Mutating a Nanobody Against an Adhesin-Like Domain

A binder for this target faces a mixed surface. Greasy side chains sit close to polar and charged ones, and exposed backbone offers hydrogen bonds to any partner that can reach it. A side chain that suits one patch may be wrong for its neighbor, so each position has to be matched to its own surroundings. The target is a surface-adhesin protein E-like domain-containing protein from Gemmatimonadota, and the binder is a nanobody. Every structure and every outcome described here is computed by a structure prediction model; no assay has measured any of it.

The target's sequence is: MRAHHLLALLPLLAGASASAQTKGKSTAQPRWLEIGKTVVGNPVYLDRRTMTTKGGIITATLRVAFVKPVRTARGELTSSRTIIMVDCAKRELAVKENWYYHDEKANRVYEHKVVGQPGFAKAFEGSMQGVAVAHLCAR

The starting nanobody's sequence is: QVQLVESGGGLVQPGGSLRLSCAASRSISGFAAAGWYRQAPGKERESVASHVRGKAPKYADSVKGRFTISRDNAKNTVYLQMNSLKPEDTAVYYCTTLFSQIDFQSWGQGTQVTVSS

Structure prediction before any mutation:
């Protein structure tokens, strides 16, 4: 007469599909939201603080950071900013204003252009404008 | 600044062919993307052909099988071969490019294509 006790049955958990929903509460505290990268790998940021919509047209400011500074005869470019208007019904955008910077934090501007009569047009997939349309007009 | 110059436009009969060229000014990086747009009188500018490096070219339905975009990165030149031309292809044709280092999309000044019998 010999008694042996043990072992605890470990039930194998049947795999329930776990839909883990991470509820991230992102405030608009970061001014610059990364919305994608250009075809050459430069990150594109959206200024969420100043974005407006009027008459079905989105007006927004984009910033592009250059992963490699661009050398010119007058020094290096490190970033750009561009004010755009987007028509999501047509998936087109217009450029209102553009800056290229030597040093954006110091407000050292290499070039600034104001477009007097902005025209709506398609943009290349992989351009900063194409990244913006894809993000702003998603669905 | 880099400038784009289109050439190769002109008057051609229906069924004819033209090759458009778009040359960048000197000393640029290679193109990450290129495209051709056109604008007929009284109409909006429309995409004709585009090519992003590493992807298949895209064409407007109205030109598929007739038009071919190509590029020569060593010459900083983009081409549009236009075959089987129709009167509805009459427009000013604009090239555009994306310069890879600064993500700058530049436009040419346009070249007229007229297809008439």
């Amino acid at each position: 007469m010999r008694a042996h006790h043990l072992l605890a049955l470990l039930p194998l958990l049947a795999g329930a599909s776990a839909s883990a929903q991470t509820k991230g509460k992102s405030t608009a505290q970061p001014r610059w939201l990364e919305i994608g990268k250009t075809v050459v790998g430069n990150p594109v940021y959206l200024d969420r603080r100043t974005m407006t919509t009027k008459g079905g047209i989105i007006t927004a400011t984009l910033r592009v950071a250059f992963v490699k500074p661009v050398r010119t005869a007058r020094g290096e470019l490190t970033s750009s900013r561009t004010i755009i208007m987007v028509d999501c019904a047509k998936r087109e955008l217009a450029v209102k204003e553009n800056w290229y910077y030597h040093d954006e934090k110091a407000n050292r501007v290499y070039e600034h252009k104001v477009v007097g009569q902005p025209g709506f047009a398609k943009a290349f997939e992989g351009s900063m404008q194409g990244v913006a349309v894809a993000h702003l007009c998603a669905r | 600044q880099v400038q784009l110059v289109e050439s190769g436009g002109g008057l051609v009969q229906p069924g004819g062919s033209l090759r458009l060229s778009c040359a960048a000014s000197r000393s640029i990086s290679g193109f990450a993307a290129a495209g051709w747009y056109r604008q007929a009188p009284g109409k909006e500018r429309e995409s004709v052909a585009s090519h992003v490096r590493g992807k298949a070219p895209k064409y407007a339905d109205s030109v598929k099988g007739r038009f071919t975009i190509s590029r020569d990165n060593a010459k900083n030149t983009v081409y549009l071969q236009m075959n089987s031309l129709k009167p509805e292809d009459t427009a000013v044709y604009y090239c555009t490019t994306l310069f890879s280092q600064i993500d700058f999309q530049s436009w040419g000044q346009g070249t007229q294509v007229t297809v008439s019998s």

Both chains are numbered sequentially from the first residue shown. In the starting model, the binder's third loop, CDR3, does much of the work. Its T96, L98 and Q105 pack against the target's F124, a phenylalanine in a loop, and its I102 lies against the target's V70. Its D103 hydrogen-bonds to the target's T38 and N42, on a strand. Outside CDR3, binder K55 forms a salt bridge with target E125, and binder E44 forms one with target K90. Each mutant below is built on the running best, the best design so far, and is compared with it.

The first mutant is A32→L/L98→F/I102→L, with one change in CDR1 and two in CDR3. Judged against the running best, here the starting design, it confers improved binding to the target, by prediction, and becomes the new running best. Residue 98 changes most: leucine touches target F124 and S127, while phenylalanine also reaches V39 and G126. An aromatic ring is a natural partner for F124, which may help. Residue 102 stays on V70, and residue 32 still makes only slight contact with V39. The salt bridge from binder K55 to target E125 disappears, so the predicted gain does not depend on it. The three mutations come together, and none can be credited alone.

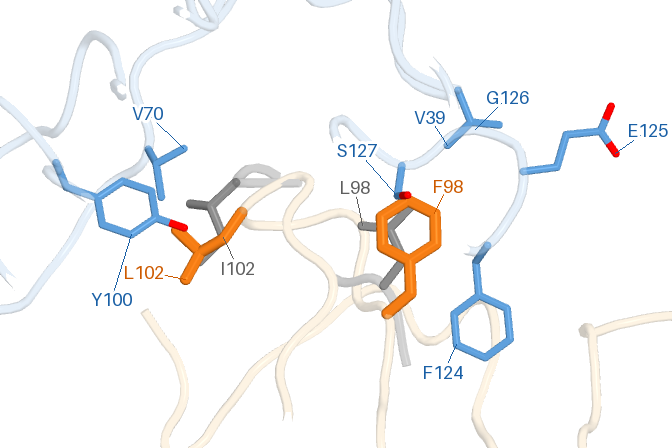
The L98→F and I102→L mutations, with target residues V39, V70, Y100, F124, E125, G126 and S127; the old side chains are gray, the new ones orange and the target's residues blue. These views use one predicted model apiece and draw its polar contacts as dashes; the description keeps to bonds found in a majority of the models.

Next comes D103→G, in the middle of CDR3. Honestly, the D103→G mutant looks like an improvement, and the predicted gain is large; it is the new running best. The aspartate's hydrogen bonds to target T38 and N42 vanish with its side chain, yet the backbone hydrogen bond between residue 103 and target M128 survives. At the binder's front end, V2 now packs on target Y100, and V2's backbone hydrogen-bonds to E111. Perhaps this spot is better served by no side chain than by a charged one whose burial costs more than its hydrogen bonds repay.

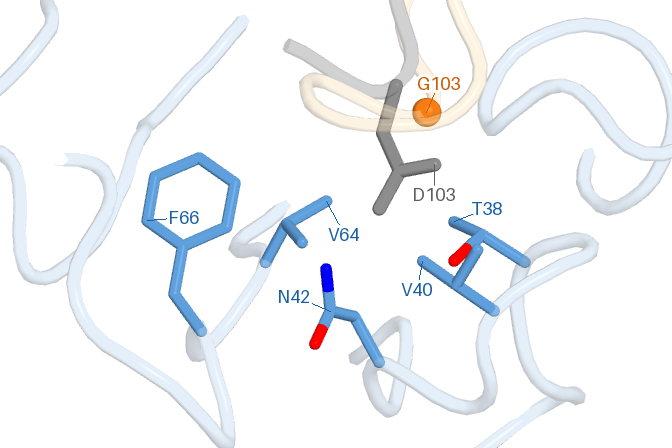
The D103→G mutation, with target residues T38, V40, N42, V64 and F66.

The third mutant puts the aspartate back alongside two CDR1 changes. L32→Q/G35→Y/G103→D against the target: unfavorable, strongly so in the prediction, and the running best stands. Q32 and Y35 both gain contact with target F124, and D103 recovers its hydrogen bonds to T38 and N42. Meanwhile binder V2 and Q3 lose their contacts with Y100 and E111. The returning charge at 103 is a plausible culprit, though the other two mutations cannot be cleared.

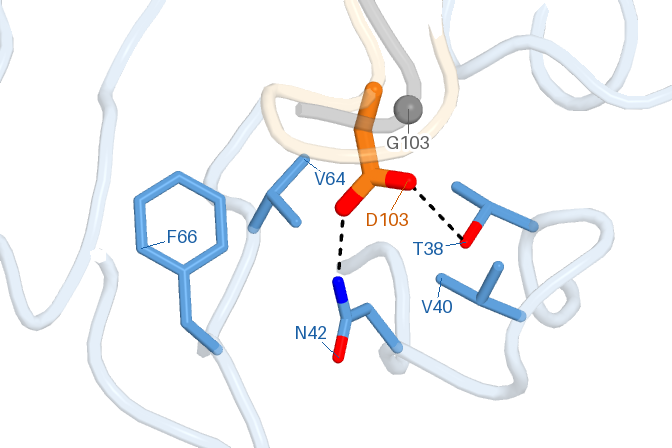
The G103→D mutation, with target residues T38, V40, N42, V64 and F66.

L102→T changes a single CDR3 side chain. Judged against the running best, it confers much diminished binding to the target, as modelled, so the running best is kept. The leucine rests lightly among target F66, V70, L77 and Y100. The threonine packs on F66, V70 and Y100, so contact itself is not what is missing. Threonine is smaller and more polar than leucine, which may suit these largely nonpolar neighbors less well. The contacts of binder V2 and Q3 with the target's Y100 and E111 also go.

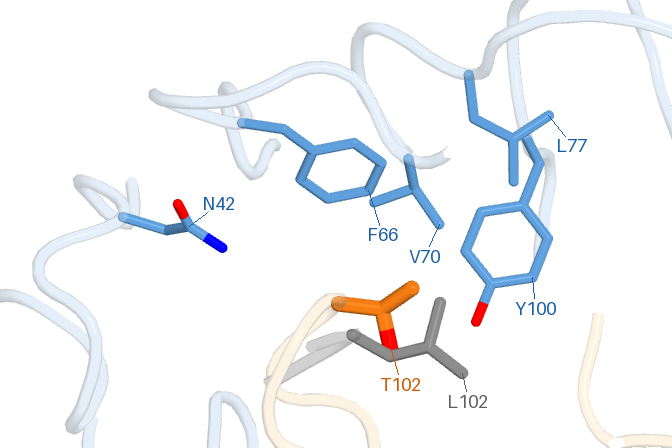
The L102→T mutation, with target residues N42, F66, V70, L77 and Y100.

F104→L swaps one greasy CDR3 side chain for another. Honestly, the F104→L mutant looks like an improvement, a clear one by prediction, and it becomes the running best. The phenylalanine packs on target T82, N98, M128 and Q129, a largely polar group. The leucine packs instead on V64, F66, Y100 and M128. A nonpolar side chain among mostly nonpolar neighbors is the likely reason, and it seems to outweigh the loss of a hydrogen bond from binder Q105 to the backbone of target K122.

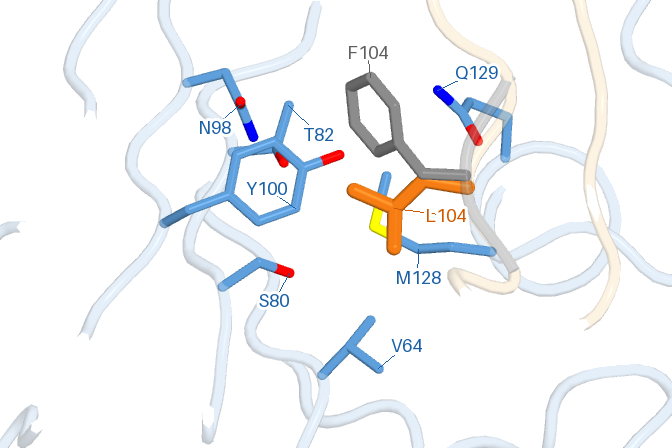
The F104→L mutation, with target residues V64, S80, T82, N98, Y100, M128 and Q129.

The next mutant carries three CDR3 mutations. T97→V/F98→N/S100→D against the target: unfavorable, and by a wide margin in the prediction; the running best is unchanged. N98 still touches target F124 and gains a hydrogen bond to Q129, but leaves G126 and S127. D100 hydrogen-bonds to T38, and the salt bridge between binder K55 and target E125 returns. None of this rescues the mutant. The whole binder shifts on the target, and V2 and Q3 lose contacts with Y100 and E111. Asparagine is a polar stand-in for phenylalanine, which may contribute, but the three effects are not separated.

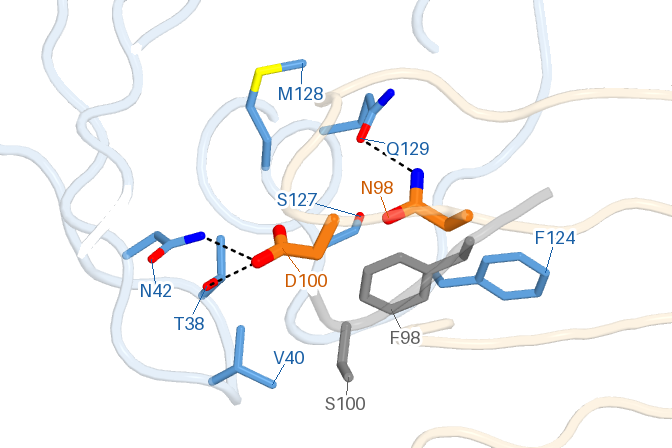
The F98→N and S100→D mutations, with target residues T38, V40, N42, F124, S127, M128 and Q129.

S27→G/S100→Y/L102→V joins a CDR1 change to two in CDR3. Judged against the running best, it confers far weaker predicted binding to the target and is not carried forward. V102 keeps the contact with target V70 and adds Y100, Y100 of the binder now packs on target V40, and G27 stays at the edge near R71 and T72. On the other side of the ledger, binder Q3 loses its backbone hydrogen bond to E111, and R45 loses its hydrogen bond to the backbone of Q117. These contacts do not clearly explain so large a drop, nor say which mutation causes it.

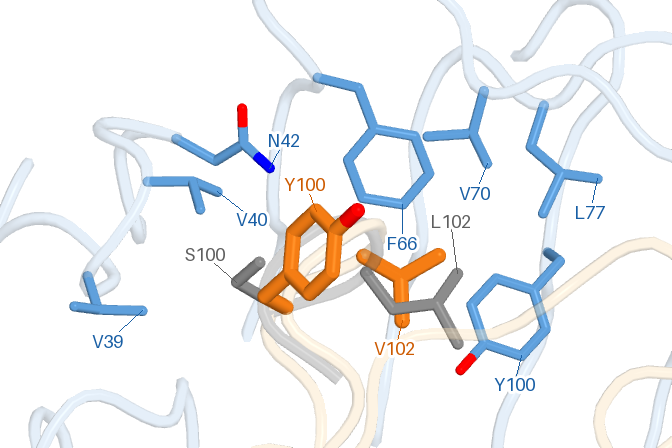
The L102→V and S100→Y mutations, with target residues V39, V40, N42, F66, V70, L77 and Y100.

G103→A adds just one methyl group to CDR3. Honestly, the G103→A mutant looks like a large step backward in the model, and the running best remains. The alanine packs on target V64 and keeps the backbone hydrogen bond to M128. Even so, V2 loses its contacts with Y100 and E111, and Q3 its backbone hydrogen bond to E111. One inference is that there is little tolerance here for any side chain, even a small nonpolar one.

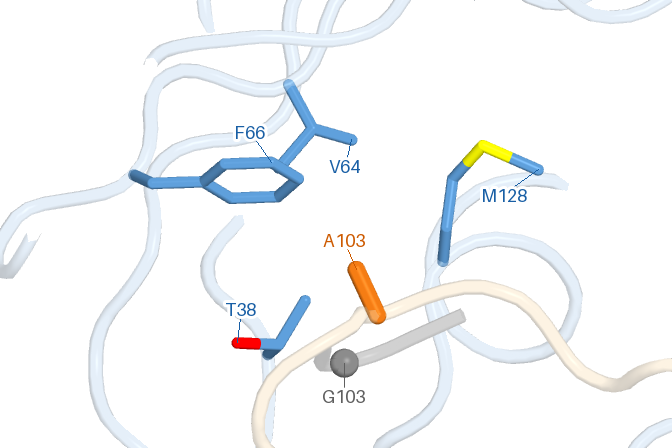
The G103→A mutation, with target residues T38, V64, F66 and M128.

F98→H exchanges one aromatic ring for another. F98→H against the target: unfavorable, strongly so by prediction, with the running best retained. The phenylalanine packs on target F124, G126 and S127. With histidine, the model settles on no dependable arrangement, so there are no new contacts to interpret. Histidine's more polar ring may be a poorer partner for F124.

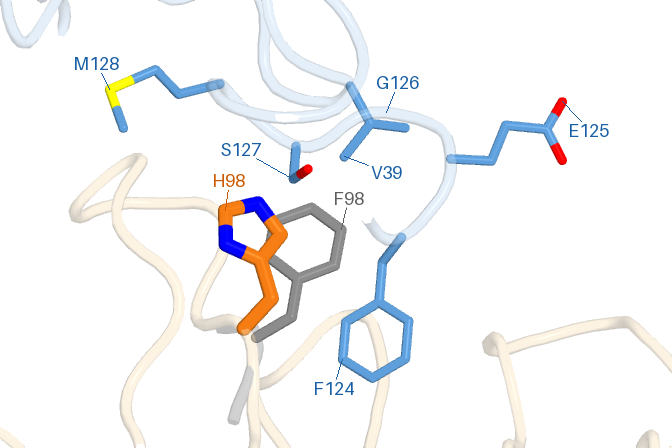
The F98→H mutation, with target residues V39, F124, E125, G126, S127 and M128.

F98→L/L102→T/L104→F alters three CDR3 positions together. Judged against the running best, it confers much diminished binding to the target, again by prediction, and is set aside. L98 keeps F124 and S127 but loses G126. F104 leaves the nonpolar V64, F66 and Y100 for N98 and Q129, while T102 packs on F66, V70 and Y100. Binder Q3 loses its contacts with E111 and K113. A poorer match of polarity at 102 and 104 is a reasonable guess, but the shares cannot be divided.

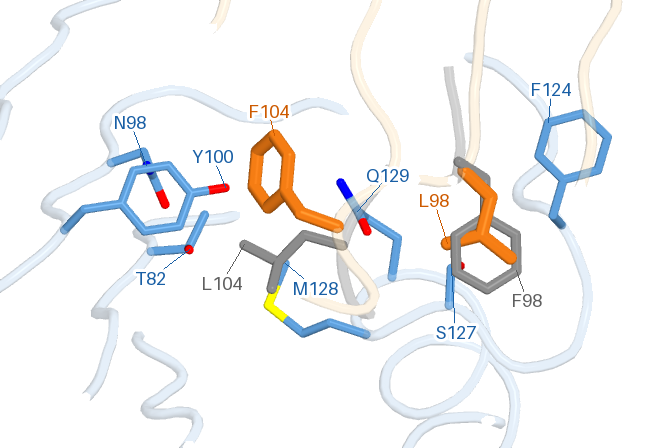
The L104→F and F98→L mutations, with target residues T82, N98, Y100, F124, S127, M128 and Q129.

F98→L now stands alone. Honestly, the F98→L mutant looks like a step backward, a plain rather than drastic one in the prediction, and the running best stays. Leucine still packs on target F124 and S127 but gives up G126. New contacts appear elsewhere, including a hydrogen bond from the backbone of binder L102 to N42, without making up the difference. Leucine is greasy but lacks the aromatic ring that may favor phenylalanine beside F124.

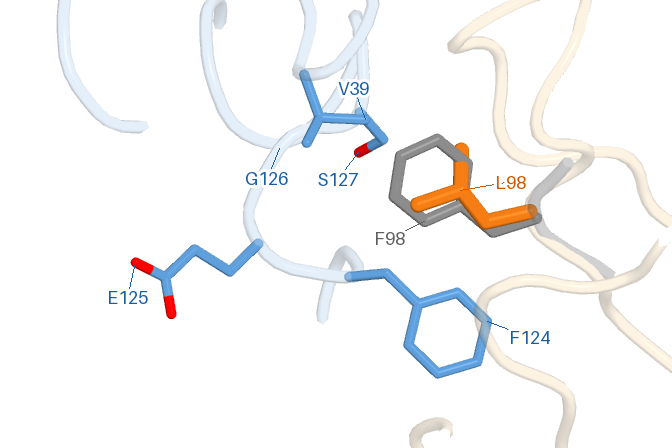
The F98→L mutation, with target residues V39, F124, E125, G126 and S127.

L32→D/G35→E/F98→K brings in three charged side chains. L32→D/G35→E/F98→K against the target: unfavorable, and heavily so as computed; the running best holds. The model offers no trustworthy placement, so the new contacts are unknown. Charge near the greasy F124 is a likely problem, but no single mutation can be blamed.

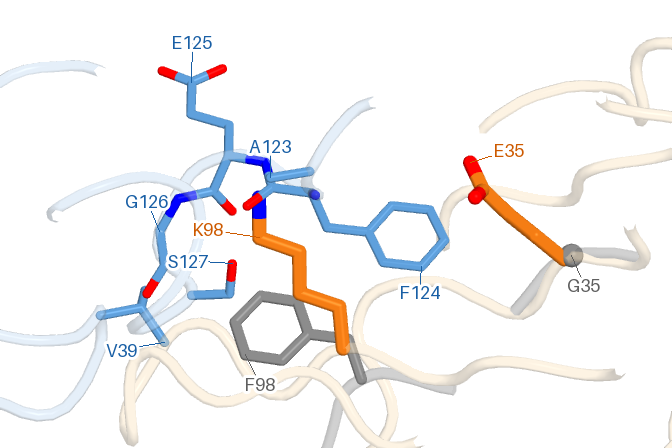
The F98→K and G35→E mutations, laid onto the earlier design's pose, with target residues V39, A123, F124, E125, G126 and S127.

G103→H places a ring where the running best has no side chain. Judged against the running best, it confers severely diminished binding to the target, according to the prediction, and is not kept. The glycine's backbone hydrogen bond to M128 can no longer be placed with confidence, nor can the rest of the interface. The histidine's bulk may be the trouble.

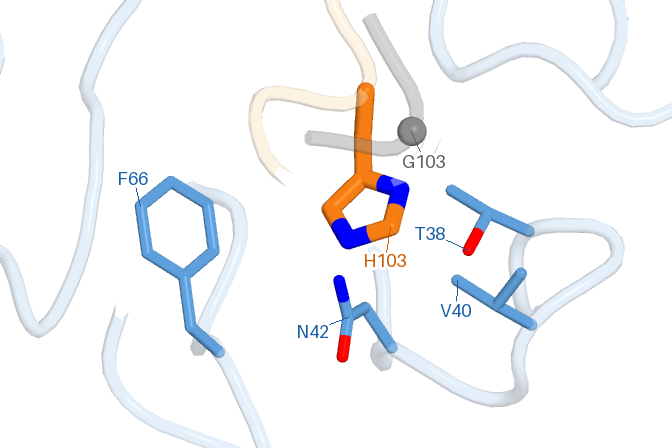
The G103→H mutation, with target residues T38, V40, N42 and F66.

T96→R sits at the start of CDR3, where the threonine packs on target F124. Honestly, the T96→R mutant looks like a big step backward in the model, and the running best is unaltered. No reliable pose emerges. Arginine is much larger than threonine and carries a charge, either of which could disturb a contact with F124.

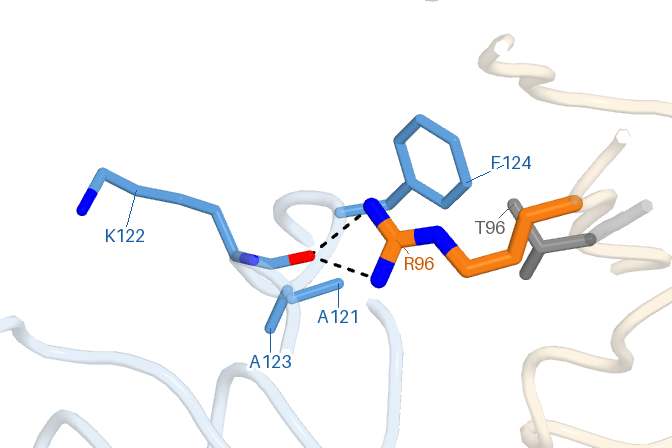
The T96→R mutation, with target residues A121, K122, A123 and F124.

G103→I/Q105→H/S106→N changes three nearby CDR3 residues. G103→I/Q105→H/S106→N against the target: unfavorable, with a large predicted loss, and the running best persists. Before the change, Q105 packs on target F124 and Q129, its side chain hydrogen-bonds to the backbone of F124, and its own backbone hydrogen-bonds to Q129. Afterward the predicted pose is too uncertain to read. Bulk at 103 may matter, but the loss cannot be assigned to one mutation.

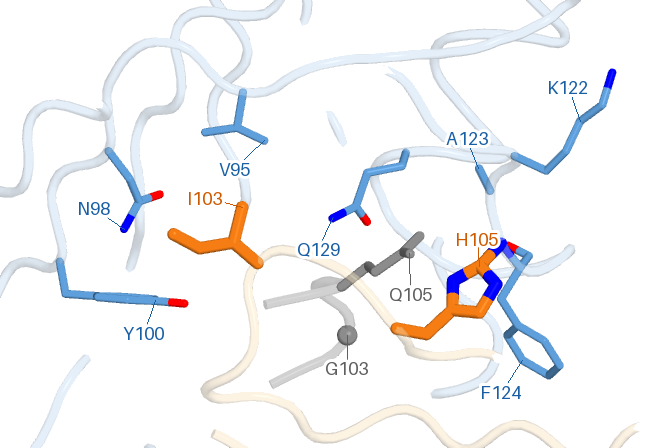
The Q105→H and G103→I mutations, with target residues V95, N98, Y100, K122, A123, F124 and Q129.

Q105→W tests that glutamine's position by itself. Judged against the running best, it confers far poorer binding to the target, in prediction, so the glutamine stays. No confident set of contacts replaces the old one. Tryptophan is bulkier and much less polar, and may not replace glutamine's combination of packing and hydrogen bonding.

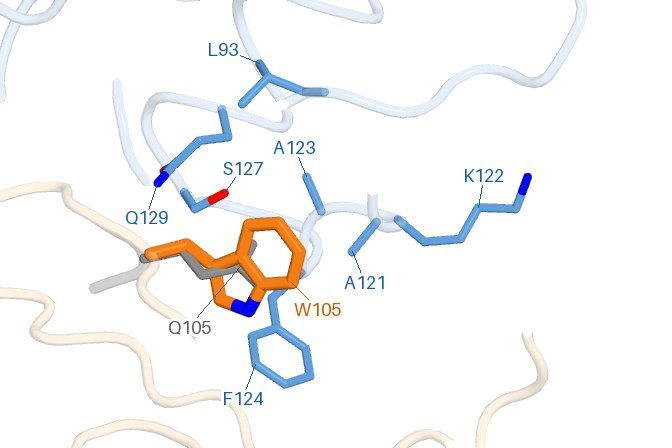
The Q105→W mutation, with target residues L93, A121, K122, A123, F124, S127 and Q129.

Q105→D keeps a polar group but shortens the side chain and adds a negative charge. Honestly, the Q105→D mutant looks like a step backward, and a large one as modelled; the running best is still in place. Once more the interface cannot be placed reliably. The shorter reach or the charge could account for the loss.

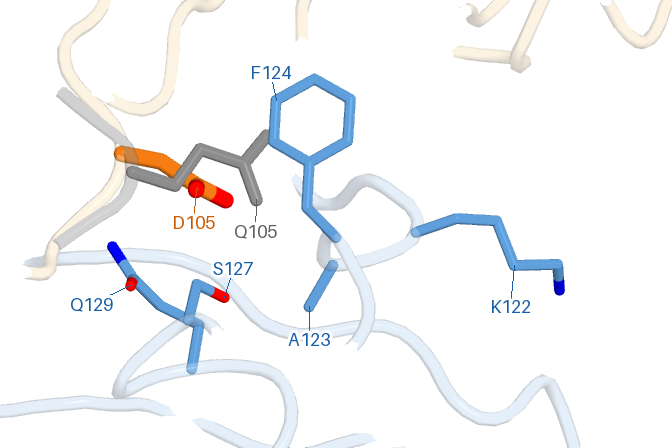
The Q105→D mutation, with target residues K122, A123, F124, S127 and Q129.

G103→W puts the largest natural side chain in place of the smallest. G103→W against the target: unfavorable, by a large predicted margin, and the mutant is not adopted. No dependable pose results, and sheer size is the simplest explanation.

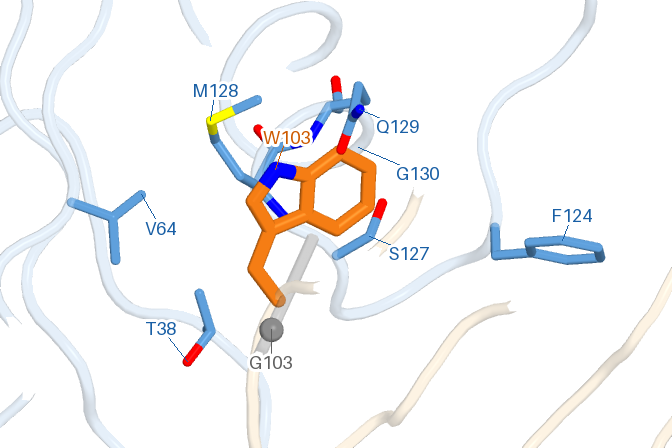
The G103→W mutation, laid onto the earlier design's pose, with target residues T38, V64, F124, S127, M128, Q129 and G130.

The overall best is therefore the F104→L mutant, which also carries A32→L, L98→F, I102→L and D103→G. It is predicted to bind far better than the starting design, though whether it binds in reality is unknown.

The final design's sequence is: QVQLVESGGGLVQPGGSLRLSCAASRSISGFLAAGWYRQAPGKERESVASHVRGKAPKYADSVKGRFTISRDNAKNTVYLQMNSLKPEDTAVYYCTTFFSQLGLQSWGQGTQVTVSS

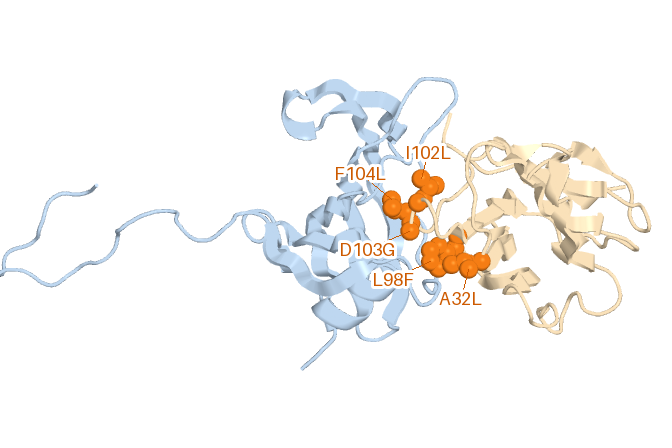
The whole final complex, with the target in pale blue, the binder in pale orange, and the side chains that differ from the start as orange spheres.

What the predictions favor is a CDR3 matched to the target residue by residue. Position 98 favors phenylalanine against F124, G126 and S127: leucine alone is worse, and histidine alone much worse. Position 102 favors leucine near V70 over threonine; valine was tried only in company, so its own effect is open. Position 103 favors glycine. Alanine, histidine and tryptophan each fail there alone, and replacing aspartate with glycine brings a large gain, so any side chain looks risky. Position 104 favors leucine, facing V64, F66, Y100 and M128. Position 105 favors glutamine, which packs and hydrogen-bonds around F124 and Q129, over tryptophan or aspartate. Position 96 favors the small threonine over arginine. The value of leucine at 32 remains unsettled, since it was never tested alone.

Outside CDR3, the best model also relies on binder V2 and Q3 beside Y100, Y110, E111 and K113, and on E44 paired with K90. Several poor mutants lose some of the V2 and Q3 contacts, though that does not prove cause. The things to avoid are side chains at 103, polar replacements at 98, and the assumption that an added hydrogen bond or salt bridge must help: several mutants gain one and are still predicted to bind worse.